User: What surface does this nanobody cover on its target, an immunity protein 40 domain-containing protein from Bacteroidales?

Target: MKKYYSLMELGIDAYAFPKQQALIIISKLKEKYVPILGGDVYCLNNRLITDSYDSWYCNLEAGETQQHFVERSCLVAKKYIENYPENDIVKKLFSIVTETDIFKYIE

Starting nanobody: EVQLVESGGGVVQPGGSLRLSCAASGFSIRRALLSWVRQAPGKGPEWVSYINHDESDKRYADSVKGRFTISRDNSKNTLYLQMNSLRPEDTALYYCAKPMVGGGGLDFNLSSQGTLVTVSS

Folding the sequences together gives this model.
């Protein structure tokens, strides 16, 4: 599997990542204090990417510090992705939404 | 077939209440972010509310805070909107939708057709 997939075939100017790569990206985002605002889930079957219609949000809470928000949002994303079911035939891809360009963290 | 089908609209007097339902088929809502959207006659769509996959985050447009309550029942694969203290300006086509994250609340990859709510004397 590739480290990342373009979503342009769905008309989306973004990338999605297999579970293993997504978890690595989350760890890097946490180390750099970048909060994760949410993400969307896609299906990869052979070379075809389709929407799963699954997503999550994580928004800043009233009175929450930026540091706590980074920790909490990365944990929410990690749990959502780690526990997401997949099989060997239909793999899952995860987009990860941040305020800044995520691409520099995928290398 | 993947779809969202809403129900519960109708005509109600100001101050009244309605409960909207939105049933999903072809996918489980268990891991989905879900929203209600409304479109008043002659106006663009207005985001009303969303609910996170695990109910940890529920948010409302300022125009409906304190009057509307979003909820979900994953065992029935259904999203709800309880609308209380209805006003004439709540008159709109209401539909449920699956938003895309980062889309600003009105970028949907699945939506229902809508149910009309009319609030008038």
């Amino acid at each position: 599997m590739k480290k990342y997939y373009s979503l342009m075939e769905l008309g989306i100017d973004a990338y999605a990542f297999p579970k293993q790569q997504a978890l690595i990206i989350i760890s890097k985002l946490k180390e750099k204090y970048v909060p994760i605002l949410g993400g969307d889930v896609y299906c990869l079957n052979n070379r075809l990417i389709t929407d799963s219609y699954d997503s999550w949000y994580c928004n800043l809470e009233a009175g929450e510090t930026q540091q706590h928000f980074v920790e909490r949002s990365c944990l929410v994303a990690k749990k959502y992705i780690e526990n997401y079911p997949e099989n060997d035939i239909v793999k899952k891809l995860f987009s990860i939404v941040t305020e800044t360009d995520i691409f520099k963290y995928i290398e | 077939e993947v779809q969202l089908v809403e129900s519960g609209g109708g005509v109600v007097q100001p101050g009244g209440s309605l409960r909207l339902s939105c049933a999903a088929s072809g996918f489980s809502i268990r891991r989905a972010l879900l929203s209600w959207v409304r479109q008043a006659p002659g106006k663009g769509p207005e985001w009303v509310s969303y609910i996170n996959h695990d109910e940890s985050d529920k948010r409302y447009a300022d125009s409906v805070k304190g009057r509307f309550t979003i909820s979900r029942d994953n065992s029935k694969n259904t999203l709800y909107l309880q609308m209380n203290s209805l006003r004439p300006e709540d008159t709109a086509l209401y539909y449920c939708a699956k938003p895309m994250v980062g889309g600003g609340g009105l970028d949907f990859n699945l939506s229902s057709q809508g149910t009309l709510v009319t609030v008038s004397s």

Expert: It covers several strands, their neighbouring loops and part of a helix, a surface rich in tyrosines and aspartates. All structures and binding outcomes here come from computation, with nothing measured. Numbering runs sequentially along each chain and follows no antibody scheme.

User: The first round is Lys98Met. The binder's lysine forms a salt bridge with target Asp40, hydrogen-bonds to Ser55 and touches Tyr53 and Asp54. What happens?

Expert: Computed binding goes down sharply, and no reliable pose emerges. Losing the charged, hydrogen-bonding tip is the likely cause. The start remains the baseline, which changes only when an edit improves on it.

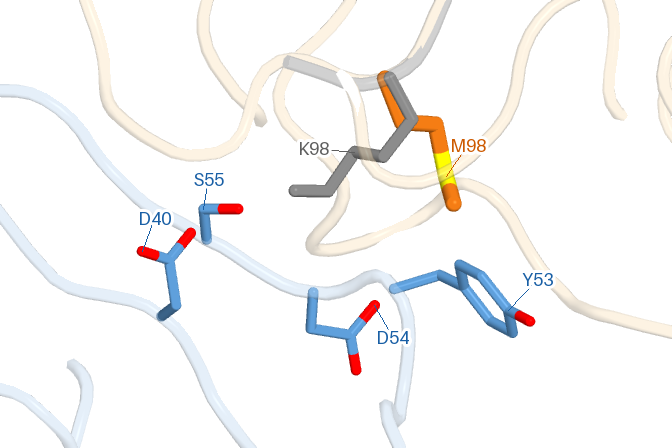
Lys98Met laid onto the baseline pose, with the old side chain gray, the new one orange, and target Asp40, Tyr53, Asp54 and Ser55 blue. Here and below, any dashes link polar atoms that lie close in one sampled model; some don't hold up in repeat predictions, and the text doesn't count them.

User: What about Gly102Tyr? The glycine only grazes target Val97.

Expert: It is predicted to be advantageous and joins the baseline. Tyrosine lies against target Ile12, Asp13 and Ala14 and hydrogen-bonds to the Asp13 backbone, while its own backbone bonds to Asp40. Covering this loop probably explains the gain.

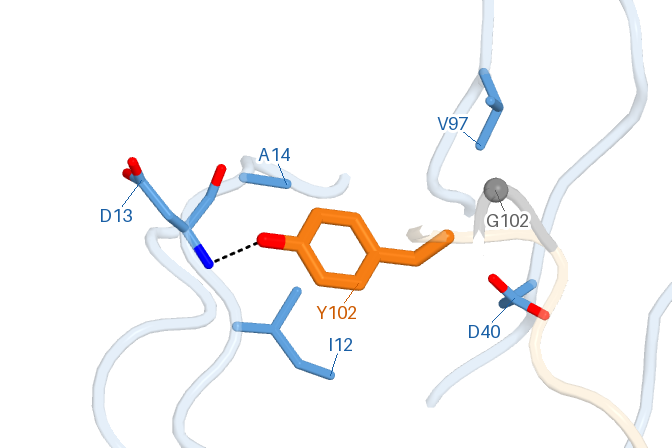
Gly102Tyr with target Ile12, Asp13, Ala14, Asp40 and Val97.

User: And Tyr102Asp, replacing that ring on the target's Ile12 loop?

Expert: Computed binding goes down. Aspartate keeps the backbone bond to target Asp40 and touches Val97, but leaves the loop. Binder Lys98 regains its Asp40 salt bridge, absent from the new baseline, yet this apparently cannot compensate.

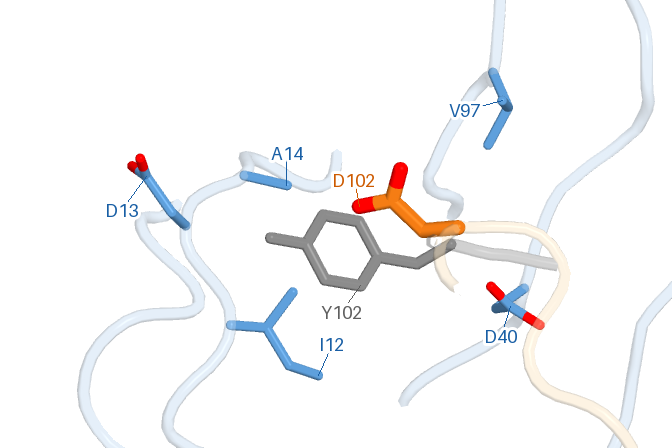
Tyr102Asp with target Ile12, Asp13, Ala14, Asp40 and Val97.

User: Binder Met100 also rests on target Ile12. How does Met100Lys fare?

Expert: The edit is predicted to be damaging. Lysine forms a salt bridge with target Asp51 but abandons Ile12, and binder Tyr102 loses its packing against target Asp13. The nonpolar contact seems worth more than the charge pair.

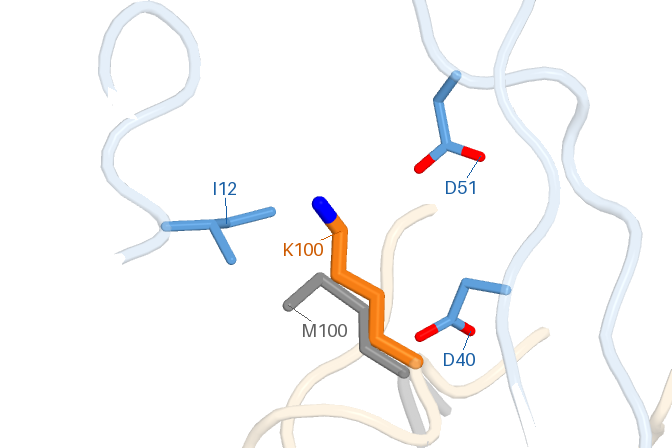
Met100Lys with target Ile12, Asp40 and Asp51.

User: What does Tyr102Val do, given the tyrosine's contacts with target Ile12, Asp13 and Ala14?

Expert: Computed binding holds about level, so tyrosine stays. Valine retains target Ile12 and the backbone bond to Asp40, suggesting that nonpolar contact with Ile12 matters more than the bond to Asp13.

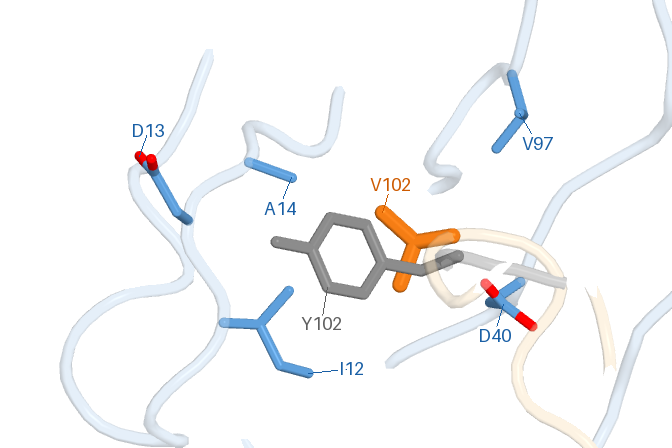
Tyr102Val with target Ile12, Asp13, Ala14, Asp40 and Val97.

User: Binder Asn109 hydrogen-bonds to target Asp51 and touches Tyr53. What about Asn109Leu?

Expert: It is predicted to be tolerated, without displacing the baseline. Leucine contacts both residues with no hydrogen bond, so that bond looks dispensable.

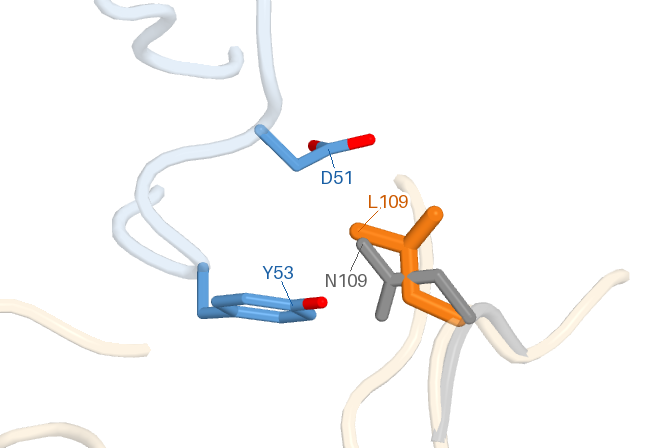
Asn109Leu with target Asp51 and Tyr53.

User: And Asn109Arg, at the same spot beside target Asp51 and Tyr53?

Expert: Computed binding goes down steeply, and the nanobody cannot be placed with confidence. Despite the nearby negative charge, arginine may simply be too long.

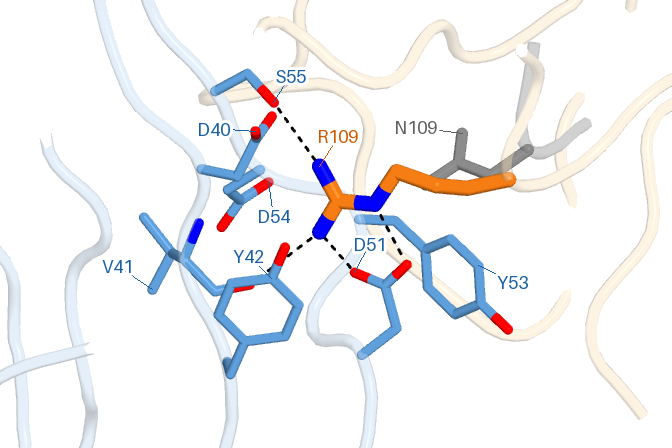
Asn109Arg with target residues including Asp40, Tyr42, Asp51 and Tyr53.

User: Binder Pro99 lightly brushes target Asp40 and Ser55. What comes of Pro99Ile?

Expert: This is predicted to be severely damaging, leaving no dependable pose. Proline's rigid backbone may shape the binder's long CDR3 loop, positioning its neighbours while touching little itself.

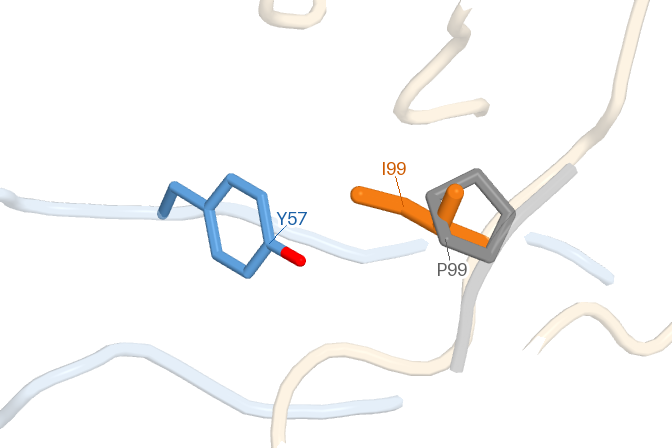
Pro99Ile laid onto the baseline pose, with target Tyr57.

User: How about Gly105Leu, where the glycine just skims target Tyr57?

Expert: Computed binding goes up, and Leu105 enters the baseline. It makes no consistent target contact in this variant, though binder Arg59 now touches target Asn59. The contacts do not clearly explain the gain.

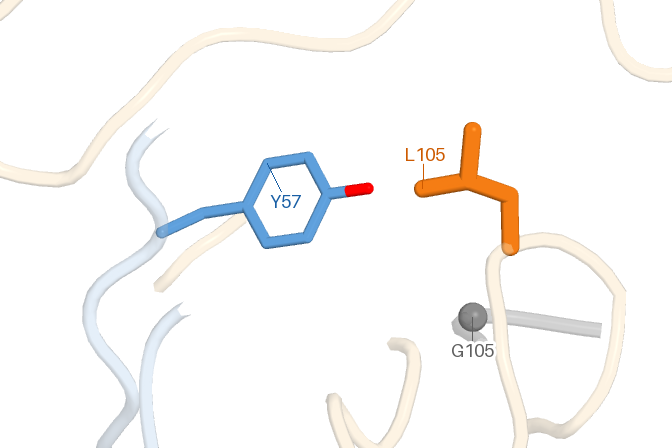
Gly105Leu with target Tyr57.

User: Binder Leu33 sits against target Tyr57. What does Leu33Glu do?

Expert: It is predicted to be strongly damaging. Glutamate touches target Ser55, Trp56 and Tyr57, and binder Asp57 gains a hydrogen bond to target Asn59. However, binder Asn52 and Arg59 lose their bonds to the target backbone, and binder Arg31 stops packing against target Tyr80. Burying a charge probably unsettles the surrounding interface.

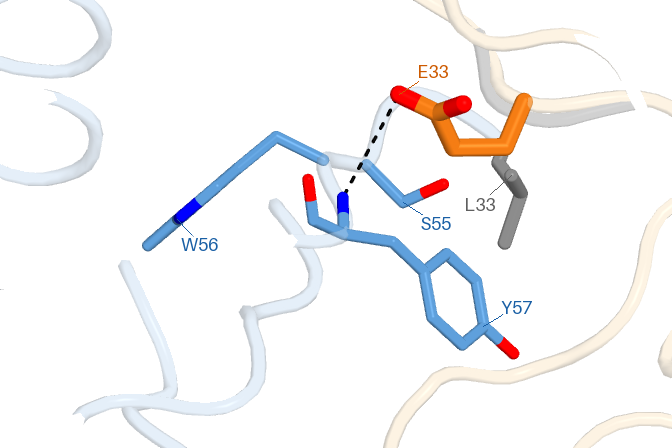
Leu33Glu with target Ser55, Trp56 and Tyr57.

User: And Tyr102Lys, in place of the ring covering target Ile12, Asp13 and Ala14?

Expert: Computed binding goes down. Lysine keeps only the backbone bond to target Asp40, and binder Arg59 slips off target Asn59. As with aspartate, losing target Ile12 is the likely cost.

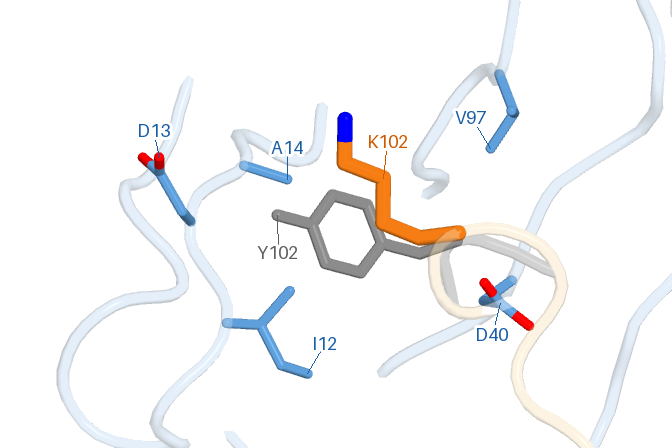
Tyr102Lys with target Ile12, Asp13, Ala14, Asp40 and Val97.

User: Binder Leu110 leans on target Tyr53. What about Leu110Phe?

Expert: The swap is predicted to be damaging. Phenylalanine still meets Tyr53, but binder Val2, Tyr50 and Lys98 lose contacts with target Tyr53, Asn59 and Asp54, respectively. Binder Leu33 and Arg59 gain hydrogen bonds, though Arg59 also nears the like-charged target Arg72. The bulkier ring may shift the whole fit.

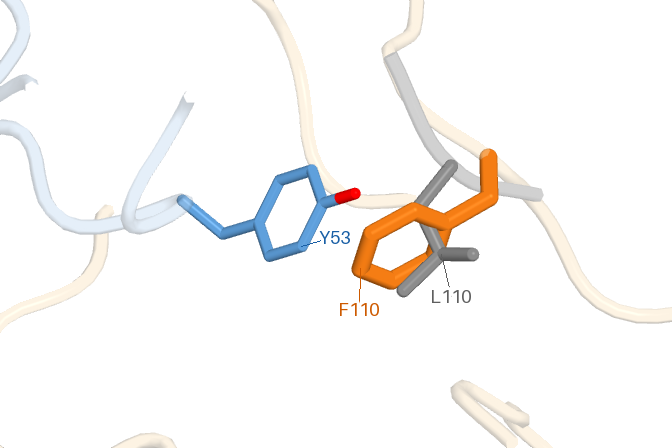
Leu110Phe with target Tyr53.

User: What happens with Lys98Tyr? In this baseline, the lysine touches target Tyr53 and Asp54 and hydrogen-bonds to Ser55.

Expert: Computed binding goes far down, with no trustworthy pose. Taken with methionine, this suggests that the acidic surroundings favor a slender side chain with a positive tip.

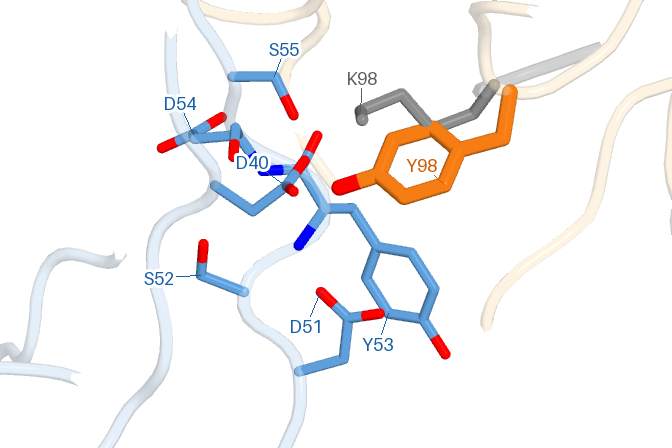
Lys98Tyr laid onto the baseline pose, with target residues including Asp40, Tyr53, Asp54 and Ser55.

User: And Asn109Asp, changing the amide that bonds to target Asp51?

Expert: Computed binding is essentially unchanged, so asparagine stays. Aspartate touches target Asp51 and Tyr53, bringing like charges together. Binder Met100 gains contact with target Tyr42, and binder Arg59 bonds to the backbone of target Asn59. Size seems to matter more than charge here.

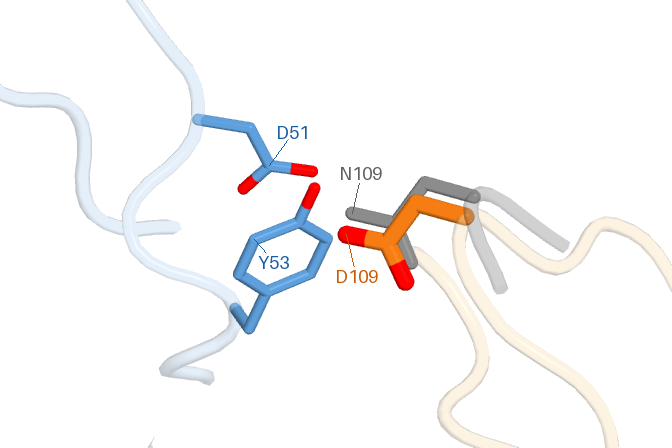
Asn109Asp with target Asp51 and Tyr53.

User: Binder His53 contacts target Tyr80. How does His53Trp fare?

Expert: It is predicted to be tolerated, and is not carried forward. Tryptophan keeps Tyr80 and also reaches target Trp56, so there appears to be room for a larger ring but little reward.

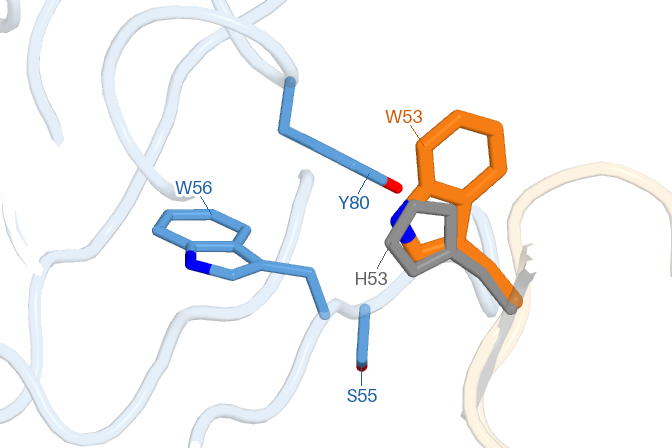
His53Trp with target Ser55, Trp56 and Tyr80.

User: What of Phe27Tyr, where the phenylalanine meets target Tyr53?

Expert: Computed binding hardly moves, and the baseline stands. Tyrosine makes the same contact, its hydroxyl apparently adding nothing.

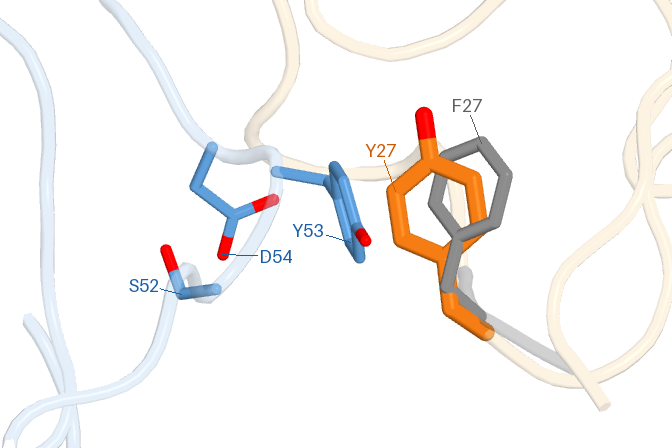
Phe27Tyr with target Ser52, Tyr53 and Asp54.

User: And Asn109His, again replacing the asparagine against target Asp51 and Tyr53?

Expert: That is predicted to be damaging, although histidine touches both and keeps the Asp51 hydrogen bond. The contacts offer no explanation. Perhaps the ring, like arginine, fits poorly where leucine and aspartate are accommodated.

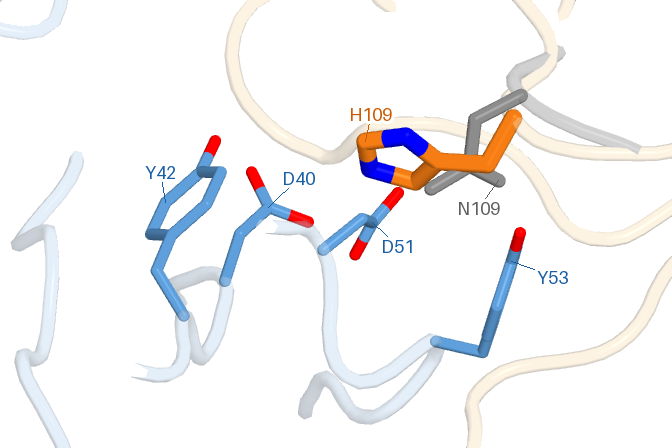
Asn109His with target Asp40, Tyr42, Asp51 and Tyr53.

User: Binder Asp107 has no stable contact with the target. What does Asp107Val do?

Expert: Computed binding goes up, making this the baseline. Valine has no lasting contact either, so the effect is presumably indirect, perhaps through loop shape or less negative charge near an acidic target.

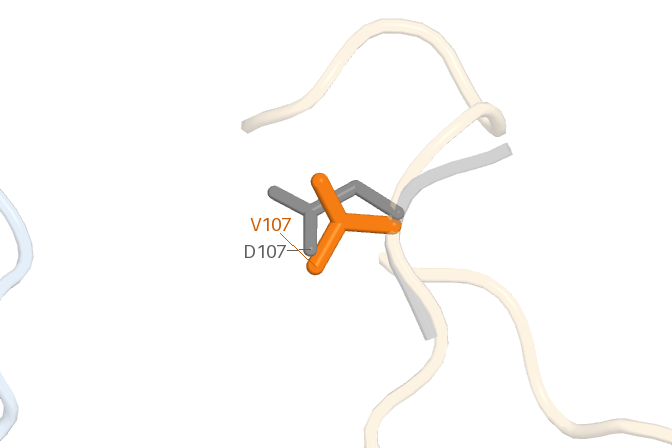
Asp107Val, with no target residue close enough to draw.

User: Which design ranks best overall?

Expert: The one carrying Gly102Tyr + Gly105Leu + Asp107Val. Its predicted binding is far better than the start's, and its interface is confidently modelled, with binder Leu105 now resting on target Tyr57.

Its sequence: EVQLVESGGGVVQPGGSLRLSCAASGFSIRRALLSWVRQAPGKGPEWVSYINHDESDKRYADSVKGRFTISRDNSKNTLYLQMNSLRPEDTALYYCAKPMVYGGLLVFNLSSQGTLVTVSS

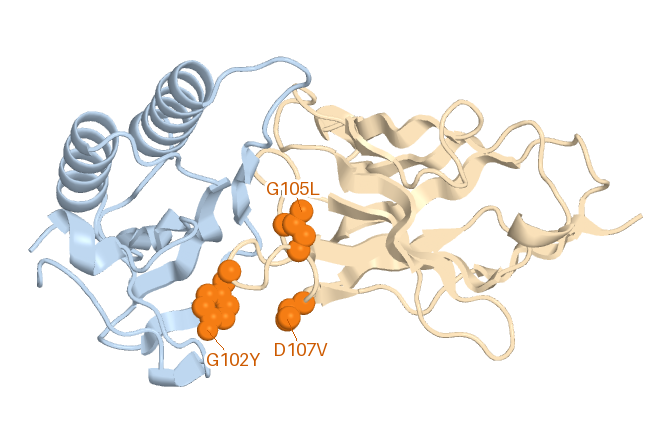
The whole complex, with the target pale blue, the binder pale orange and side chains that differ from the start as orange spheres.

User: So what does this target want from a binder?

Expert: The predictions favor binder Lys98 hydrogen-bonding to target Ser55, with Pro99 beside it, and Leu33 against target Tyr57. They also favor hydrophobic cover for target Ile12, from methionine at binder position 100 and tyrosine or valine at 102. Around target Tyr53, they prefer leucine to phenylalanine at binder position 110, and accept phenylalanine or tyrosine at 27 and asparagine, aspartate or leucine at 109. Binder Leu105 and Val107 are favored for less clear reasons. Binder Arg31 and Val101 make broad modelled contacts, but no round tests them.

The predictions argue against glutamate at 33, lysine at 100, either charge at 102, arginine or histidine at 109, and giving up Lys98 or Pro99. Even on this acidic surface, they favor close fit and nonpolar contact over added positive charge.